Editing a minibinder against a bacterial Rieske protein

The target is a bacterial Rieske protein, a member of a family that carries electrons on a 2Fe-2S cluster. The site combines a patch of strands, rich in aromatic and other nonpolar side chains, with the neighboring loops. A 90-residue minibinder meets it mainly through helices 1 and 2.

Target sequence: MQVPLINVQEIPAEGTKTVEFFGREVLVFMAEGNPRAIMNACLHIGGPLEQQGCEFVCQWHQAKYDVGTGKRTDGPAPKDARLMYIPTRVLDGVLTYVYGE

Starting binder: QFNVDGKSFGFEEFINAFFHVLAKNKENGASQKKISQAFDLIIYIAEFVIYGDSVKKILKKIKKFAKKKGLDYKFLKSFFEDIPEELLNQ

In silico complex, binder last:
Amino acid sequence: MQVPLINVQEIPAEGTKTVEFFGREVLVFMAEGNPRAIMNACLHIGGPLEQQGCEFVCQWHQAKYDVGTGKRTDGPAPKDARLMYIPTRVLDGVLTYVYGE
Amino acid sequence: QFNVDGKSFGFEEFINAFFHVLAKNKENGASQKKISQAFDLIIYIAEFVIYGDSVKKILKKIKKFAKKKGLDYKFLKSFFEDIPEELLNQ
């Protein structure tokens, strides 16, 4: 199964773009030159995330996650909480969810 | 670490398996309501996976979660049980 998310050229060099994936919001962004995709949901209680520099910050209770590692750095989320990355590849210039093949 | 049949899996591996089970359910005709409930489930249980709770312990939490939120426990139980199987078949 292949589900295209976004053309890599449409991903901003800084900040995020929101796409729909199975009816949920996914944030797409560049981290250290690589396109990445995460669920727009904080592990605290599912609150929305905003990129602020090198951190994702939950807008409900200010949990913070490192953009590069996805690990929680501060706030009320569980100590070992992480961002939920979508397993993706770039296929023909498109950031794509790939399952099976 | 999430443990299944004596094997340990990291959070990223668990989340990959979640998305693969989700995709299989969508291909097999699962309604958008069920897909949305699977996302609600993963948000709820992710911390317990990180802390290394057993499959049995997580299943008890899923039952309480489904009852509290009025969700389809039969579906969510089956969905979660497919994740360990997906992990073992990687």

Every structure and outcome here is a computer prediction, untested in the lab. Edits always refer to the binder. Each mutant is built on and compared with the current lead, initially the starting binder, and its edits carry forward only if it takes over.

Q: What do F19S, A23D and K24L do? On the target, Phe19 touches Phe21, Met39, Ile86, Pro87 and Tyr97, Ala23 touches Met1, Tyr97 and Tyr99, and Lys24 touches Tyr99.

A: Predicted affinity falls sharply, and no reliable bound structure emerges. Removing a ring from so nonpolar a pocket is a likely cause, though the three edits cannot be separated.

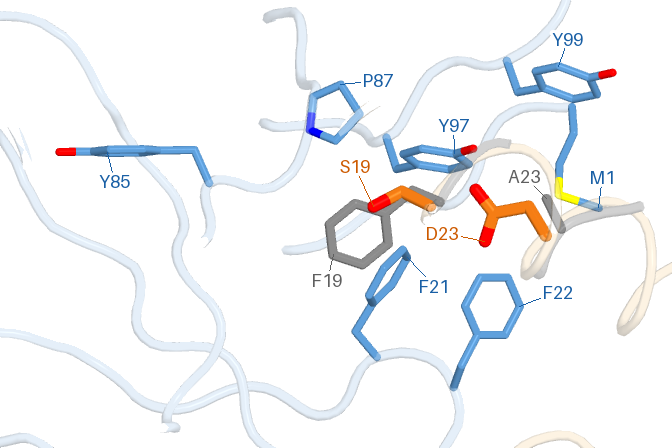
F19S and A23D overlaid on the earlier pose near target Phe21, Tyr97 and Tyr99, with old side chains gray, new ones orange and target residues blue. These views use one predicted model apiece and draw its polar contacts as dashes; some don't hold up in repeat predictions, and the text doesn't count them.

Q: How do F39I and Y51W fare? Phe39 lies against target Phe22, Arg24 and Met39, and Tyr51 against target Pro78.

A: The calculation disfavors them. Trp51 still meets Pro78, but Ile39 keeps only Arg24, suggesting that a short, branched chain cannot span the surface the ring covers.

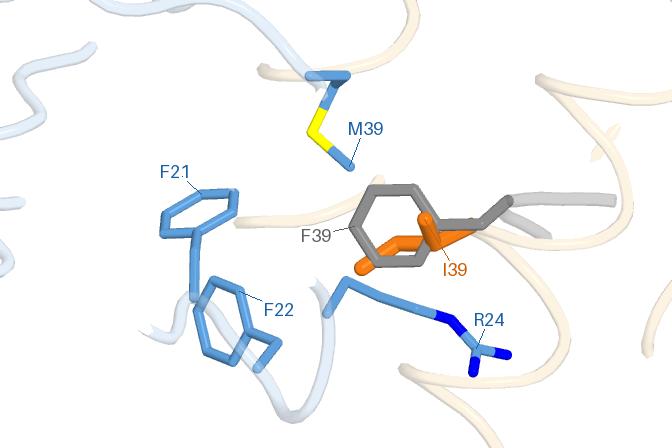
F39I beside target Phe22, Arg24 and Met39.

Q: What about Y51F with E86I? Tyr51 rests on target Pro78, while Glu86 has no lasting target contact.

A: Predicted affinity hardly moves. Phe51 keeps the proline contact and Ile86 stays uninvolved, so the tyrosine hydroxyl seems dispensable here.

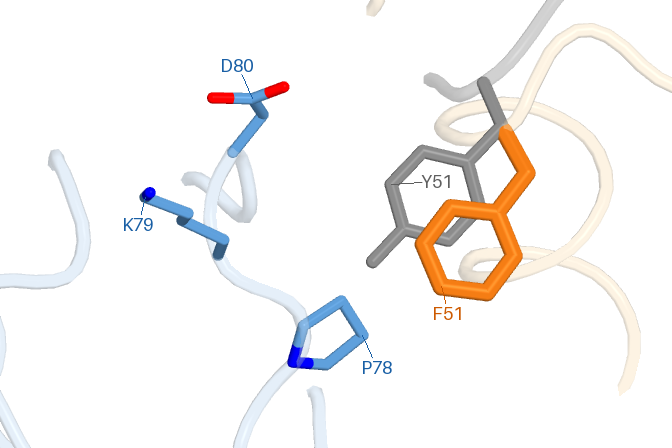
Y51F beside target Pro78, Lys79 and Asp80.

Q: What follows from K24Y, K26Y and D40M? Lys24 touches target Tyr99, Lys26 touches target Phe22, and Asp40 forms a salt bridge with target Arg24.

A: This mutant is strongly disfavored by the calculation, which finds no dependable pose. The loss of the charge pair or crowding by two new rings could be responsible.

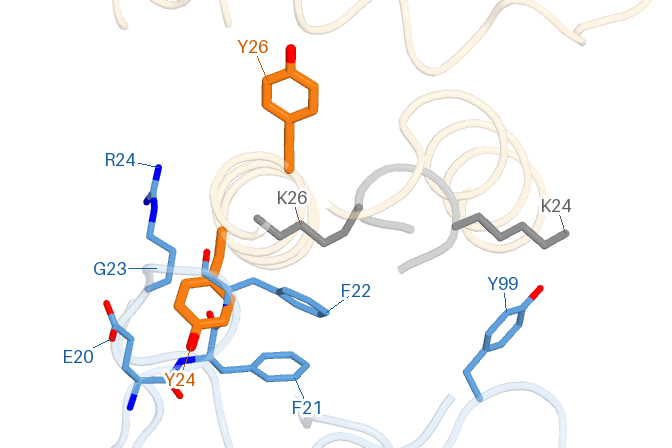
K24Y and K26Y overlaid on the earlier pose near target Phe22 and Tyr99.

Q: How does the binder take H20Y and K26A? His20 hydrogen-bonds to target Tyr97 and touches Tyr99, while Lys26 leans on target Phe22.

A: Predicted affinity rises, making this the current lead. Tyr20 gives up the histidine's hydrogen bond but packs against Tyr99, and Ala26 still reaches Phe22. A larger ring and one less charge may both suit this aromatic surface.

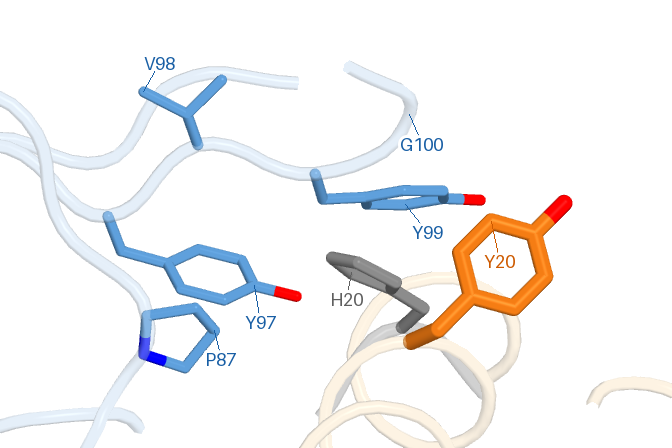
H20Y beside target Tyr97 and Tyr99.

Q: What happens with F19Y and I42V? Phe19 fills the pocket lined by target Phe21, Met39 and Ile86, and Ile42 touches target Met84.

A: Predicted affinity falls. Val42 keeps its contact, but Tyr19 leaves Phe21 and Met39 and hydrogen-bonds to the Met84 backbone. The hydroxyl probably draws the ring out of its nonpolar seat.

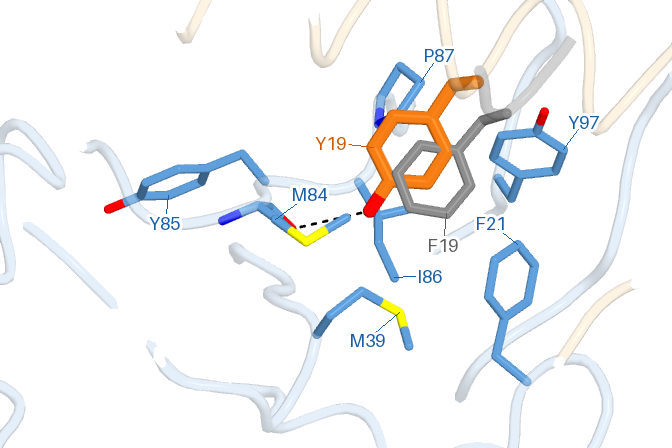
F19Y among target Phe21, Met39, Met84 and Ile86.

Q: Where do A23D, I50V and Y51R lead? Ala23 touches target Tyr97 and Tyr99, Ile50 touches target Asp80 and Ala81, and Tyr51 touches target Pro78.

A: The calculation sees little difference. Asp23 hydrogen-bonds to Tyr97 and the Met1 backbone, perhaps compensating as Val50 only grazes Asp80 and Arg51 disengages. Since aspartate is tolerated here, suspicion for the first mutant shifts further toward F19S.

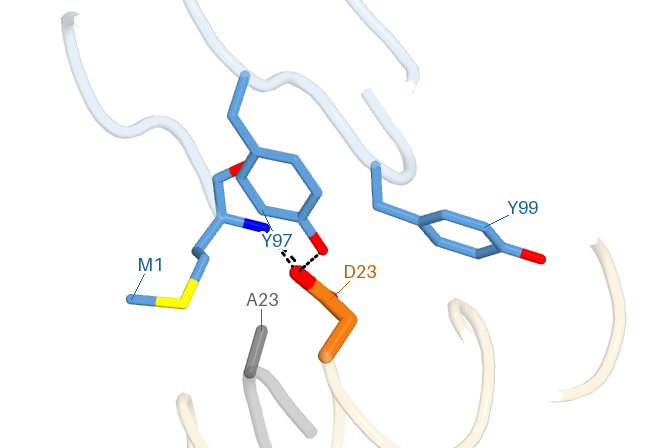
A23D beside target Met1, Tyr97 and Tyr99.

Q: What comes of E27S, S36N and F39Y? Glu27 touches target Met1, Ser36 hydrogen-bonds to target Arg24, and Phe39 covers target Phe22, Arg24 and Met39.

A: The calculation favors this mutant, which becomes the current lead. Tyr39 retains Arg24 and Met39 and adds a hydrogen bond to the target's Phe21 backbone. Ser27 and Asn36 only brush their partners, so that bond is a plausible, though not isolated, source of the gain.

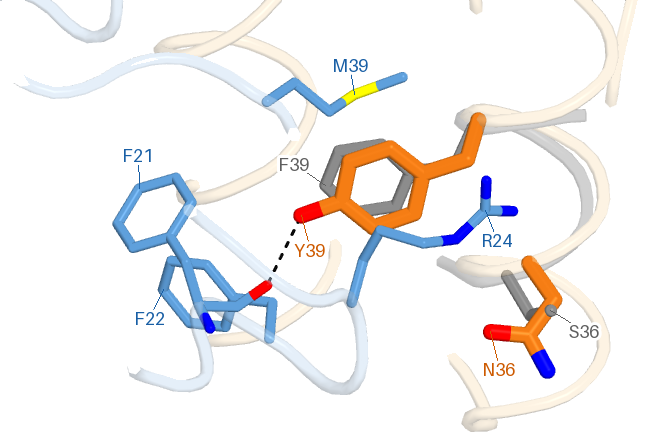
F39Y and S36N near target Phe21, Arg24 and Met39.

Q: How do F19L, S27L and E47G turn out? Phe19 contacts target Phe21, Met39, Ile86 and Tyr97, Ser27 skims target Met1, and Glu47 rests on target Pro78.

A: Predicted affinity drops. Leu27 gains packing with Met1 and Phe22, but Leu19 keeps only Ile86 and Gly47 nearly loses Pro78. Leucine may be too small for the pocket, and glycine tends to destabilize helices.

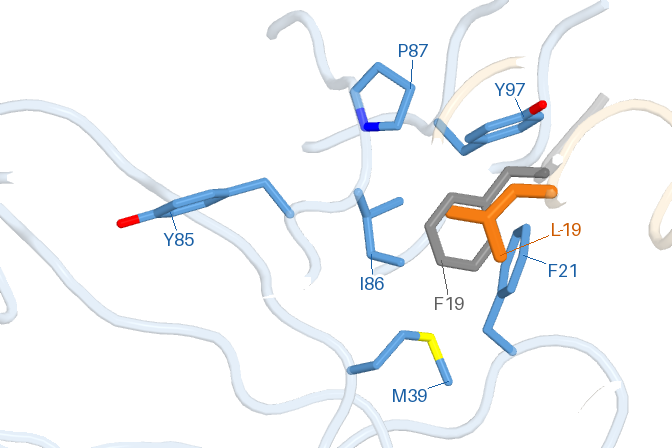
F19L near target Phe21, Met39, Ile86 and Tyr97.

Q: And E12V, Y20V and I42L? Glu12 grazes target Tyr85, Tyr20 touches target Met1 and Tyr99 and has a backbone hydrogen bond to Tyr97, and Ile42 meets target Met84.

A: These are disfavored by the calculation. Val12 just brushes target Arg82 and Leu42 stays on Met84. Val20 loses Met1, suggesting that the ring's reach matters.

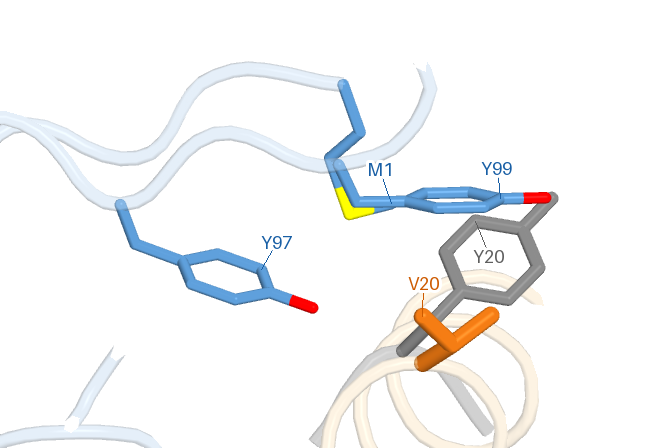
Y20V beside target Met1, Tyr97 and Tyr99.

Q: What is the effect of F11D, E12D and Q90N? Phe11 packs against target Arg82 and Met84, Glu12 grazes target Tyr85, and Gln90 hydrogen-bonds to target Tyr99.

A: Predicted affinity plunges. None of the new residues holds a target contact. Trading the Phe11 ring for a small charged group is the likeliest cause, although the lost hydrogen bond may contribute.

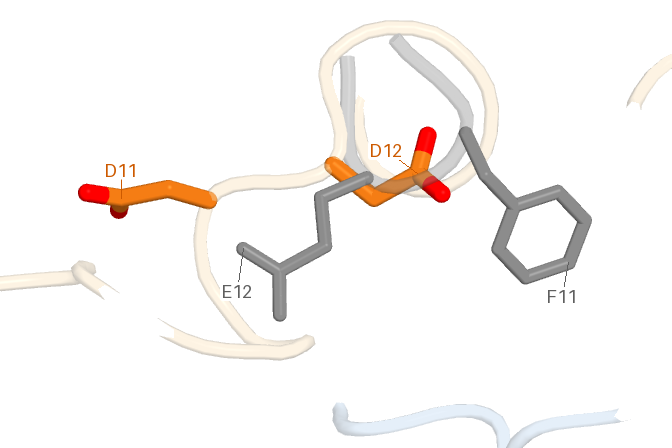
F11D and E12D with the old binder overlaid on the new pose, and no target residue near enough to draw.

Q: What do S27M, F48M and I50L bring? Ser27 skims target Met1, Phe48 has no regular target partner, and Ile50 touches target Asp80.

A: Predicted affinity goes up, and this is now the current lead. Met27 packs against Met1 and Phe22, Leu50 keeps Asp80, and Met48 stays off the interface. Binder Glu12 also gains a salt bridge with target Arg82. Added nonpolar contact at 27 may help, though the credit cannot be divided.

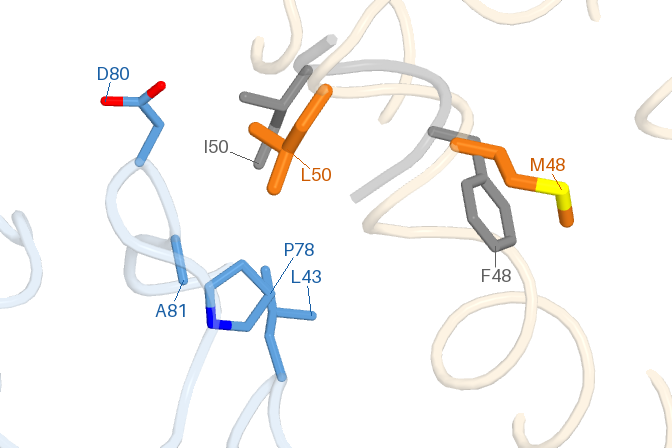
I50L and F48M near target Leu43, Pro78, Asp80 and Ala81.

Q: What happens with N36W and Y51V? Asn36 contacts target Arg24, while Tyr51 now packs on target Pro78 and Asp80 and hydrogen-bonds to Lys79 and Asp80.

A: Predicted affinity holds roughly steady. Trp36 hydrogen-bonds to the target's Gly23 backbone instead, and Val51 loses all its contacts. Either the tryptophan compensates or Tyr51 contributes less than its contacts suggest.

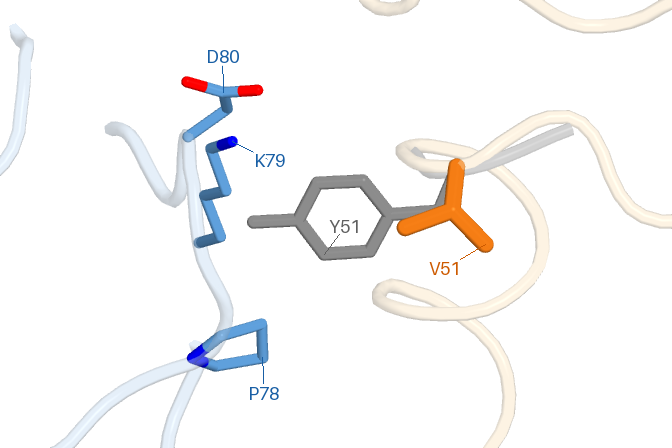
Y51V near target Pro78, Lys79 and Asp80.

Q: How about K24V, E47K and E86D? Lys24 brushes target Met1, Glu47 touches target Pro78, and Glu86 now hydrogen-bonds to target Tyr99.

A: The calculation is essentially indifferent. All three replacements keep those contacts. The proline contact probably relies on side-chain carbons, which lysine supplies as well as glutamate does.

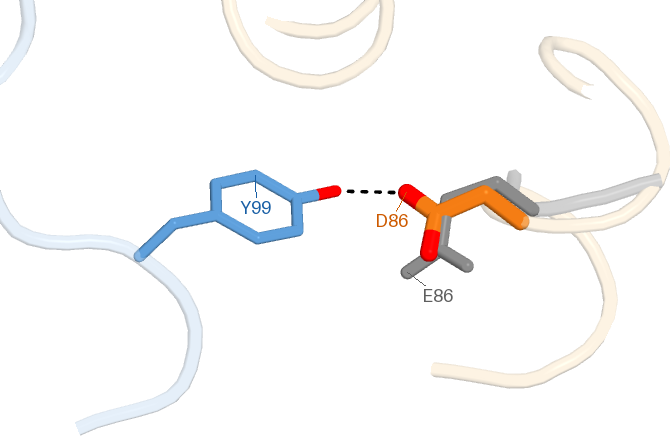
E86D beside target Tyr99.

Q: What results from I15Y, L50Q and E86Q? Ile15 touches target Met84, Leu50 touches target Asp80, and Glu86 bonds to target Tyr99.

A: Predicted affinity falls steeply. Each partner is retained, and Gln50 even adds a hydrogen bond to the Asp80 backbone. Binder Phe11 and Ala46 lose target Leu43, but they also do so in the previous mutant, so the contacts do not explain the drop.

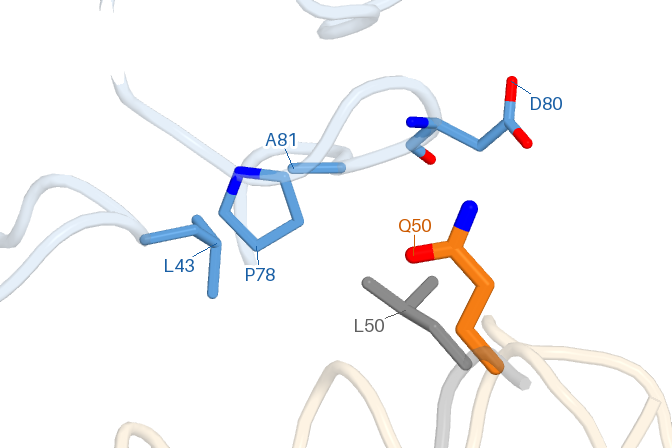
L50Q near target Leu43, Asp80 and Ala81.

Q: How do Y39E and E86N compare? Tyr39 bonds to the target's Phe21 backbone and covers Arg24 and Met39, while Glu86 bonds to target Tyr99.

A: The calculation disfavors the pair. Asn86 keeps its bond, and Glu39 forms a salt bridge with Arg24 but loses Phe21 and Met39. The charge pair seems a poor trade for the ring.

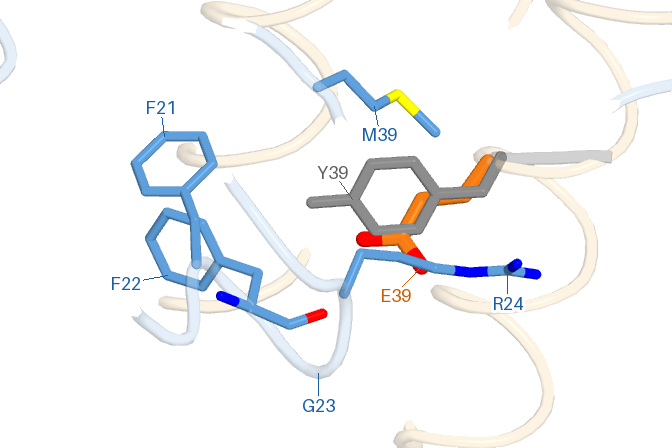
Y39E beside target Phe21, Arg24 and Met39.

The best design carries H20Y, K26A, S36N, F39Y, F48M, I50L and Met27, reached through E27S and then S27M. It has a confidently modelled interface and much higher predicted affinity than the start.

Final binder: QFNVDGKSFGFEEFINAFFYVLAKNAMNGASQKKINQAYDLIIYIAEMVLYGDSVKKILKKIKKFAKKKGLDYKFLKSFFEDIPEELLNQ

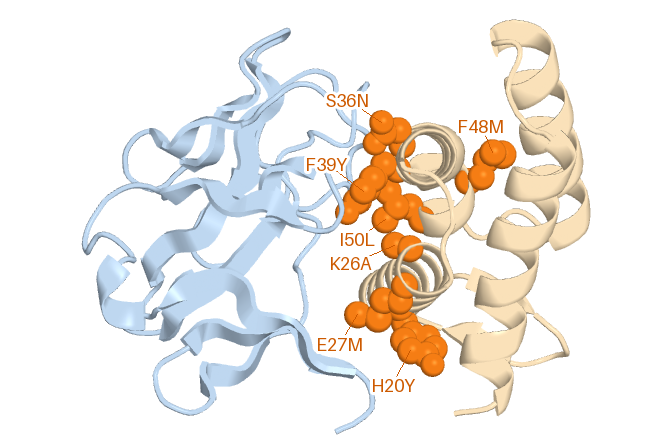
The final complex, with the target pale blue, the binder pale orange and the changed side chains as orange spheres.

So what does this target want? Most edits come in groups, but the predictions favor four binder rings: Phe19 in the pocket of target Phe21, Met39 and Ile86; Phe11 against target Leu43, Arg82 and Met84; Tyr20 across target Met1 and Tyr99; and Tyr39 over target Arg24 and Met39, bonded to the Phe21 backbone. Around them, the favored design has nonpolar Ala26 and Met27 against target Phe22, Ile15 and Leu50 on the target's loops, and acidic Glu12 and Asp40 paired with target Arg82 and Arg24. Binder positions 23, 47 and 51 appear more forgiving. The predictions argue against swapping the four rings for smaller or charged side chains, adding a hydroxyl at 19, or assuming that a new hydrogen bond or salt bridge will repay lost packing.